Biochemist: How does a small helical binder cover greasy side chains when charged ones, which prefer water, lie all around them? That is the problem at this site on a Fis family transcriptional regulator from Actinomycetes.

The target is: MAYSLGMSDLSESDARLLDFEERAPRSAGAKEELIRAELGMSPVRYYQRLNLLIDVPAAMASHPVLLARLRRIRDRRAIEREAARGDGDTGHTES

The starting minibinder, our first baseline, is: PSERARRAIEAIKAARRMIRRAVRAVVENLGPEAAREARRRQKQFEGSADLMQYTLENDDEDDQ

Modelled complex:
Amino acid sequence: MAYSLGMSDLSESDARLLDFEERAPRSAGAKEELIRAELGMSPVRYYQRLNLLIDVPAAMASHPVLLARLRRIRDRRAIEREAARGDGDTGHTES
Amino acid sequence: PSERARRAIEAIKAARRMIRRAVRAVVENLGPEAAREARRRQKQFEGSADLMQYTLENDDEDDQ
């Protein structure tokens, strides 16, 4: 492919981030060190980027098991937040 | 959770409270377009915070 628009549509950095998340150690401290060393990112930026990728079709296409798990984590936490607030009728209508 | 993880979780909780207050102020004092933008940004922050907090809590194995 002459461009990065192929089947994945992911940037190289986004693809590396998803590959890393699949193999990351469970230790939070070790994971943070590797995020900095291997991806050149702060942990805050790492999770911001990871969250944005949850809804990207190319990420689901290339990493379906991982993305399904990440979506379940997000959905569970959203339900817990809505139950705790008691005003969870704000629709999710944006594209 | 480890002491570092607990502090990180506390910082996330504090940030959630500050953002909730800011969004409420926008909703109550500004127009509907500003309110939608504020809620969009809040949702984006909440999503990333959920993943970070899950990692901190799930990895920590401190019998909380």
């Amino acid at each position: 492919m002459a461009y990065s628009l192929g089947m994945s549509d992911l940037s190289e950095s986004d693809a590396r981030l998803l590959d890393f998340e699949e193999r990351a150690p469970r230790s939070a401290g070790a994971k943070e060190e590797l995020i900095r060393a291997e991806l050149g990112m702060s942990p805050v930026r790492y999770y911001q980027r990871l969250n944005l990728l949850i809804d990207v079709p190319a990420a689901m296409a290339s990493h379906p098991v991982l993305l399904a798990r990440l979506r379940r984590i997000r959905d569970r936490r959203a339900i817990e937040r809505e139950a705790a607030r008691g005003d969870g009728d704000t629709g999710h209508t944006e594209s | 959770p480890s002491e570092r993880a607990r502090r990180a979780i506390e910082a996330i909780k504090a940030a959630r409270r500050m953002i909730r207050r800011a969004v409420r102020a926008v909703v109550e004092n500004l127009g509907p377009e500003a309110a939608r933008e504020a809620r969009r940004r809040q949702k984006q922050f909440e999503g990333s915070a959920d993943l970070m907090q899950y990692t901190l809590e799930n990895d920590d194995e401190d019998d909380q």

Structural biologist: Every structure and binding effect we discuss is computed, not measured. The binder's second helix lies against the target's Y47, L50, I54 and I73, with target arginines nearby. Each variant is compared with the baseline, the best design so far.

Biochemist: Do the swaps R16Y, E46G, G47E and D50V impair binding?

Structural biologist: Yes, predicted binding is severely impaired. The binder's E46 and D50, on helix 2, both form salt bridges with target R81, which glycine and valine cannot do. That loss is a plausible cause, but with four swaps and no reliable placement of the variant, it remains an inference.

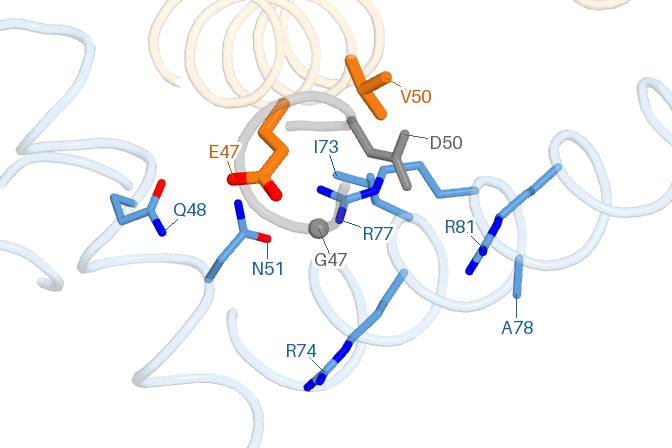
Binder swaps D50V and G47E near target N51, R77 and R81, with old side chains gray, new ones orange and target residues blue. Only one of the repeated predictions is pictured each time, with dashes for its possible hydrogen bonds; the text goes by what most predictions agree on, which may be fewer bonds.

Biochemist: What happens when the binder carries K43D, Q53K, Y54K and E57I?

Structural biologist: Binding is expected to deteriorate sharply, and no convincing complex emerges. In the baseline, binder Y54 rests on target I73 and binder Q53 grazes target R77, while the other two positions make no lasting contact. The new lysines may be repelled by the target's arginines.

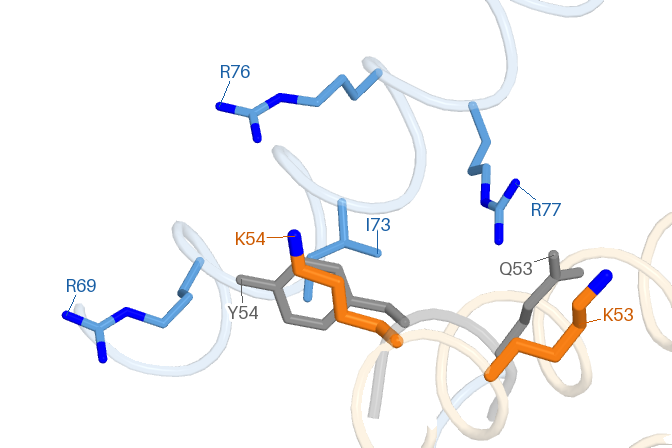
Binder swaps Y54K and Q53K near target I73, R76 and R77.

Biochemist: Does Y54E alone hurt binding?

Structural biologist: No, it is predicted to help. Glutamate keeps the tyrosine's contact with target I73 and adds salt bridges to target R76 and R77, so its short carbon stem and charged tip seem to suit this mixed surface. Elsewhere, binder R4 gains a salt bridge to target E32, and binder T55 a hydrogen bond to target K31. This becomes the baseline.

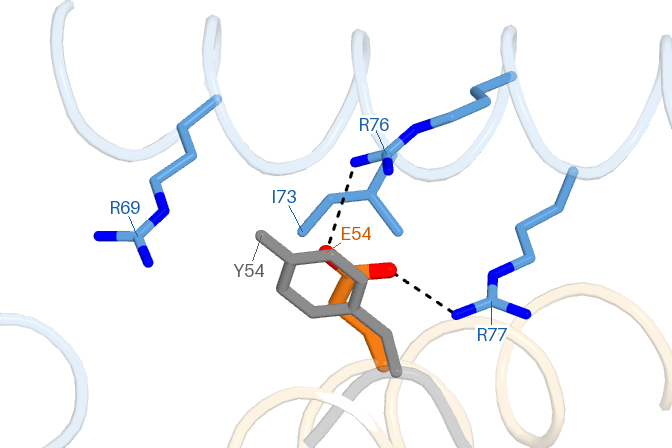
Binder swap Y54E beside target I73, R76 and R77.

Biochemist: Suppose we swap in A5S, A8R and T55V. Is that an upgrade?

Structural biologist: Yes, a predicted upgrade, and all three carry forward. On helix 1, where neither alanine holds a contact, binder R8 now pairs with target E32 and binder S5 brushes target A28. Valine at binder position 55 gives up threonine's hydrogen bonds to target K31 and Y47, but nestles against target A28 and Y47. Either the charge pair or the nonpolar fit could be responsible.

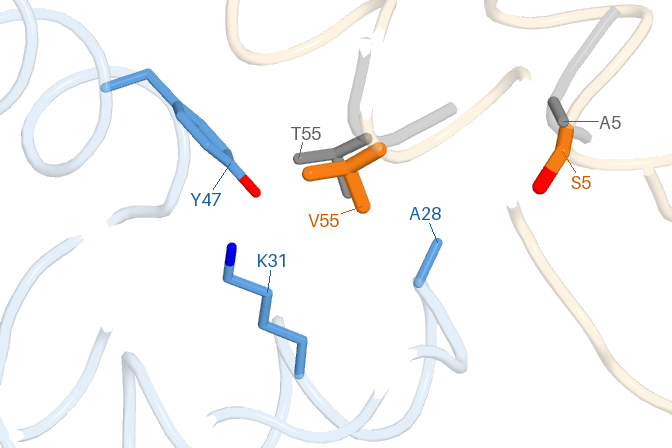
Binder swaps T55V and A5S with target A28, K31 and Y47.

Biochemist: Do S48D, Q53E and E57D impair binding?

Structural biologist: Yes, modelled binding is impaired. Binder position 48 trades its contact with target Y47 for a hydrogen bond to target N51. Binder position 53 loosens against target R77, while 57 keeps its salt bridge to that arginine. Partly burying a charge at 48 may cost more than the hydrogen bond repays.

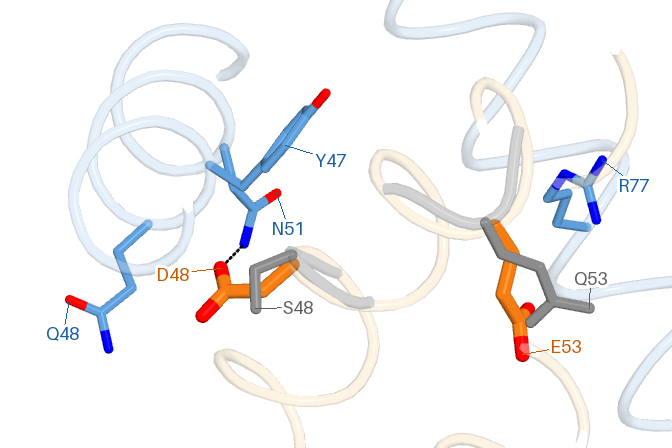
Binder swaps S48D and Q53E with target Y47, Q48, N51 and R77.

Biochemist: What happens with S5P, R8E and N58G?

Structural biologist: Predicted binding falls steeply. Binder position 8 now faces target E32 with a like charge instead of a salt bridge, and positions 5 and 58 lose their faint contacts with target A28 and R26. Repulsion is a likely contributor, though proline and glycine can also destabilize helices.

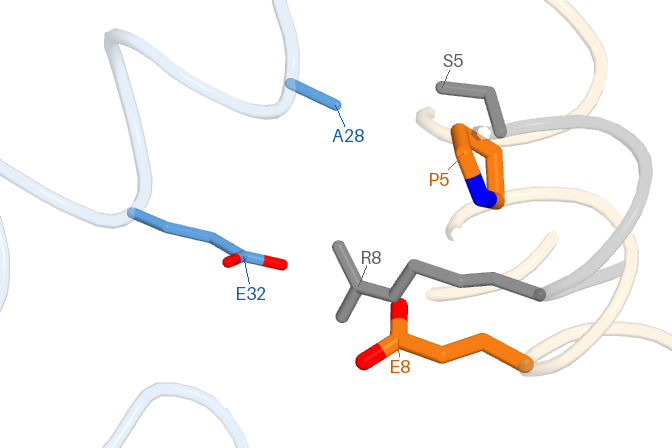
Binder swaps R8E and S5P near target A28 and E32.

Biochemist: Do S48K, L51V and V55L hurt?

Structural biologist: Yes, badly, in the prediction, which finds no dependable binding arrangement. All three baseline residues touch target Y47, and binder L51 also lies against target L50, N51 and I54. Shortening that leucine while enlarging its neighbors probably spoils the central fit.

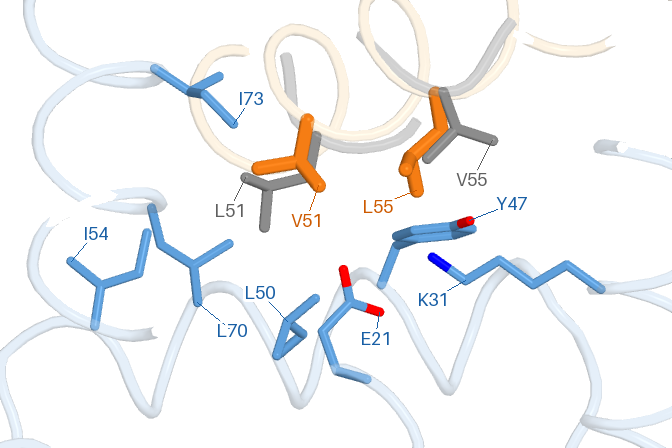
Binder swaps L51V and V55L, overlaid on the baseline's pose, with target Y47, L50, I54 and I73.

Biochemist: Would Q53W, E54F, N58Y and D59M be an upgrade?

Structural biologist: No, a large computed downgrade, with the binder's position left uncertain. Phenylalanine cannot replace binder E54's salt bridges to target R76 and R77, nor can methionine reproduce binder D59's hydrogen bond to the backbone of target A28. Extra hydrophobic bulk apparently fails to compensate.

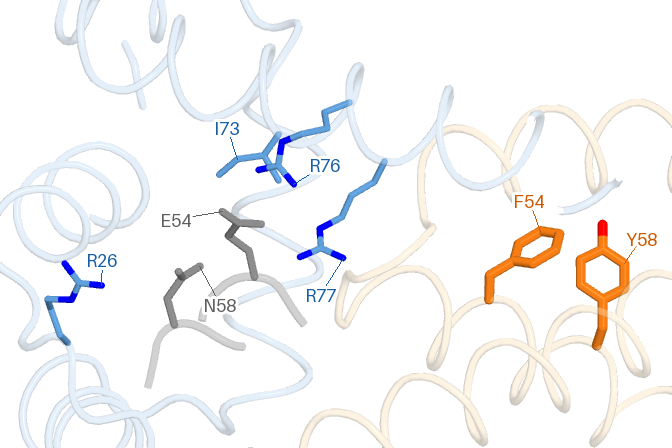
Binder swaps E54F and N58Y, overlaid on the baseline's pose, with target R26, I73, R76 and R77.

Biochemist: Does D50Y impair binding?

Structural biologist: Yes, binding is predicted to weaken. The tyrosine hydrogen-bonds to target N51 and spreads over target I73, R74 and R77, but aspartate's salt bridge to target R81 is gone. Binder E46 loses its own bridge to that arginine, and binder L51 parts from target I54. Touching more residues seems not to repay those losses.

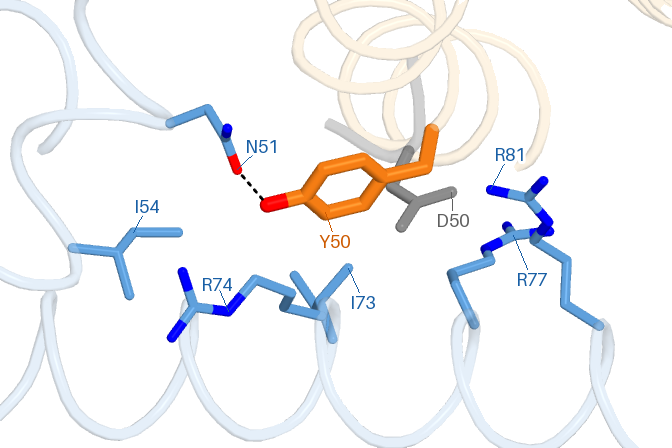
Binder swap D50Y among target N51, I73, R74, R77 and R81.

Biochemist: What happens when the binder carries R20N, D50E, M52A and V55A?

Structural biologist: Binding is expected to deteriorate. Binder E50 preserves the bridge to target R81, and R20N removes a like charge near target R85, so neither looks harmful. Binder A52 still meets target Y47, but binder A55 only skims target A28, K31 and Y47. Thinner nonpolar packing is my suspect.

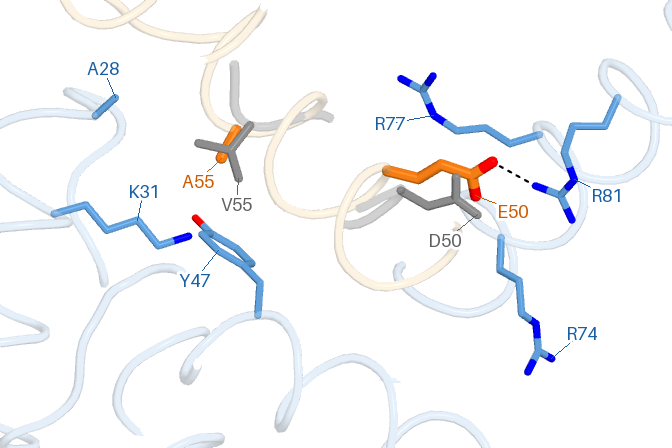
Binder swaps D50E and V55A with target A28, Y47, R77 and R81.

Biochemist: Does E54Y hurt in this baseline?

Structural biologist: Yes, it hurts predicted binding. Tyrosine still leans on target I73, but the bridges to target R76 and R77 disappear, and binder E46 no longer packs against target R81. This reversal supports the idea that position 54 benefits from negative charge.

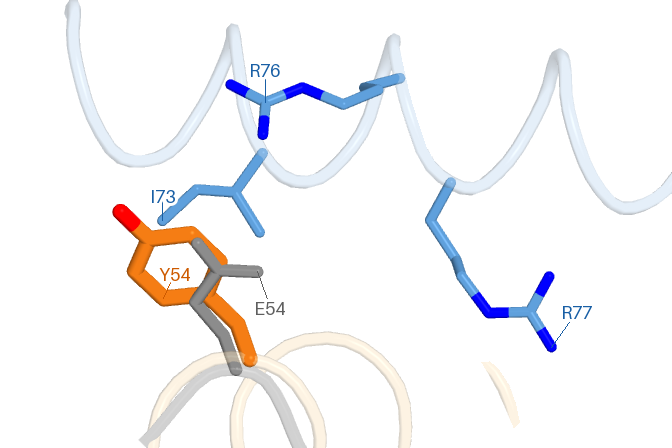
Binder swap E54Y beside target I73, R76 and R77.

Biochemist: Suppose we swap in E46W. Would that be an upgrade?

Structural biologist: No, a major predicted downgrade. Tryptophan lies against target R81, as glutamate does, but cannot form the salt bridge. Since this is a lone swap, it suggests that the arginine needs a countercharge here, although the ring's bulk could matter too.

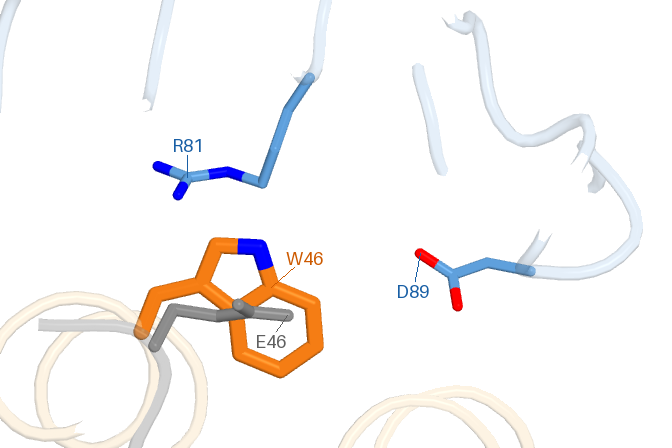
Binder swap E46W with target R81 and D89.

Biochemist: Do E3P, S48A, M52W and D60P impair binding?

Structural biologist: No, they improve modelled binding and all join the baseline. Where binder M52 touches only target Y47, tryptophan also covers target P43 and V44. Binder A48 keeps serine's contacts, P60 in the binder's loop settles against target R26, and position 3 stays off the interface. Binder L51 exchanges target Y47 for I73. Broader nonpolar coverage could explain the gain, but no swap is isolated.

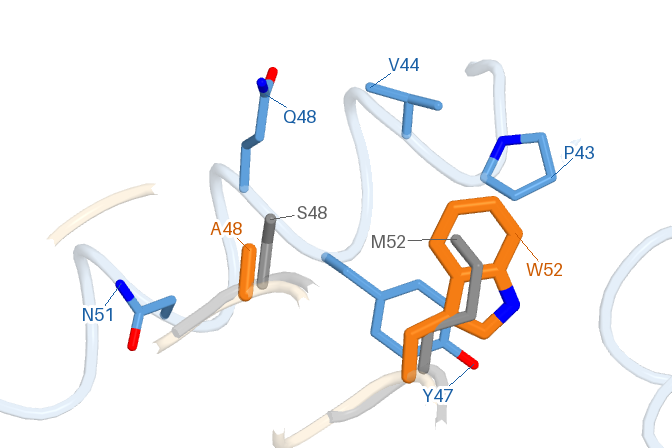
Binder swaps M52W and S48A with target P43, V44, Y47 and Q48.

Biochemist: What happens with E46Y?

Structural biologist: Computed binding deteriorates. Glutamate both packs and pairs with target R81, whereas tyrosine hardly reaches it. As with tryptophan, an aromatic ring appears to be a poor substitute for the acid.

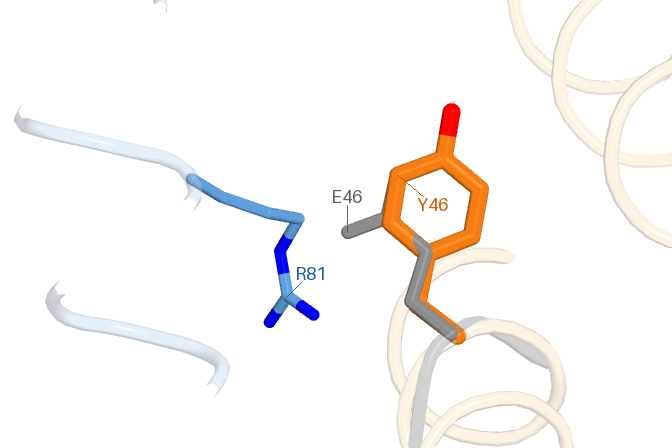
Binder swap E46Y beside target R81.

Biochemist: Do R16K, R20F and Q53L hurt?

Structural biologist: Yes, they are predicted to hurt. Binder position 16 remains positive near target R81, 20 still has no stable partner, and 53 still grazes target R77. Binder L51 loses touch with target I73, but the swapped residues' own contacts don't explain the result.

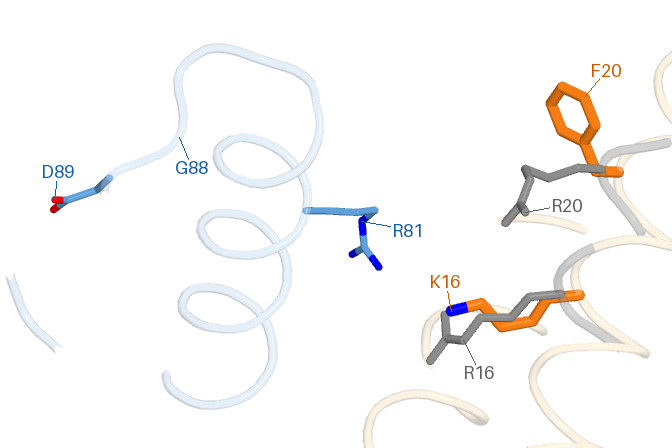
Binder swaps R16K and R20F with target R81, G88 and D89.

Biochemist: Suppose we introduce Q44R, E46A, V55Y and E57K. An upgrade?

Structural biologist: No, a steep predicted downgrade, and the binder shifts on the target. Binder position 44 loses its backbone hydrogen bond to target N51, 46 loses its bridge to target R81, and 57 turns from pairing with target R77 to confronting it with a like charge. Binder Y55 leaves target Y47 and hydrogen-bonds to the backbone of target R26. Lost charge pairs and added bulk may both contribute.

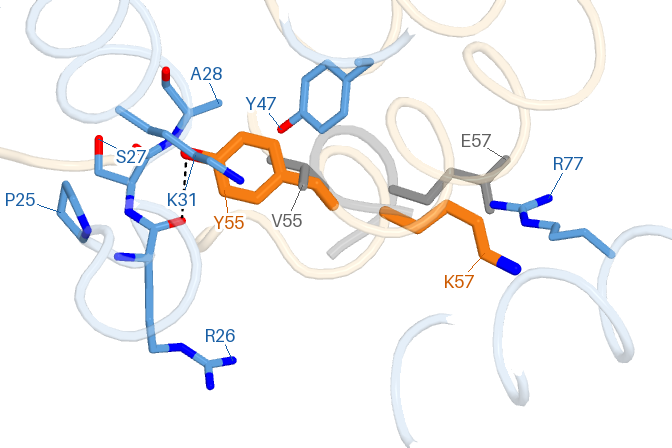
Binder swaps V55Y and E57K with target R26, A28, K31, Y47 and R77.

Biochemist: Which design comes out best overall?

Structural biologist: The one combining Y54E, then A5S, A8R and T55V, then E3P, S48A, M52W and D60P. It is predicted to bind far better than the start, with a confidently modelled interface.

Its sequence is: PSPRSRRRIEAIKAARRMIRRAVRAVVENLGPEAAREARRRQKQFEGAADLWQEVLENDPEDDQ

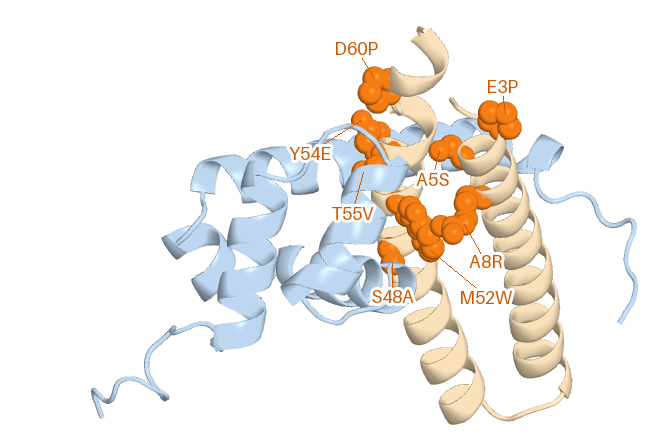
The whole final complex, with the target pale blue, the binder pale orange and side chains that differ from the start as orange spheres.

Biochemist: So what does this target want from a binder?

Structural biologist: The predictions favor a nonpolar center with complementary charges on either side. In the center, they favor leucine at binder position 51 against target L50, I54 and I73, and a small uncharged residue at 48, tryptophan at 52 and valine at 55 around target Y47. Those preferences come from grouped swaps, so each is tentative.

On one side they favor acids: binder E46 and D50 for target R81, and binder E54 for target R76 and R77, all supported by single swaps. Binder E57 also pairs with target R77. On the other side, binder R4 and R8 meet target E32, while the binder's loop at 59 to 61 holds target R26, S27 and A28.

The predictions argue against aromatic rings in place of the acids at 46, 50 and 54, even when a ring touches more of the target. Less directly, they disfavor new lysines facing the target's arginines, an acid facing target E32, a charge at binder position 48, and side chains larger or smaller than valine at 55.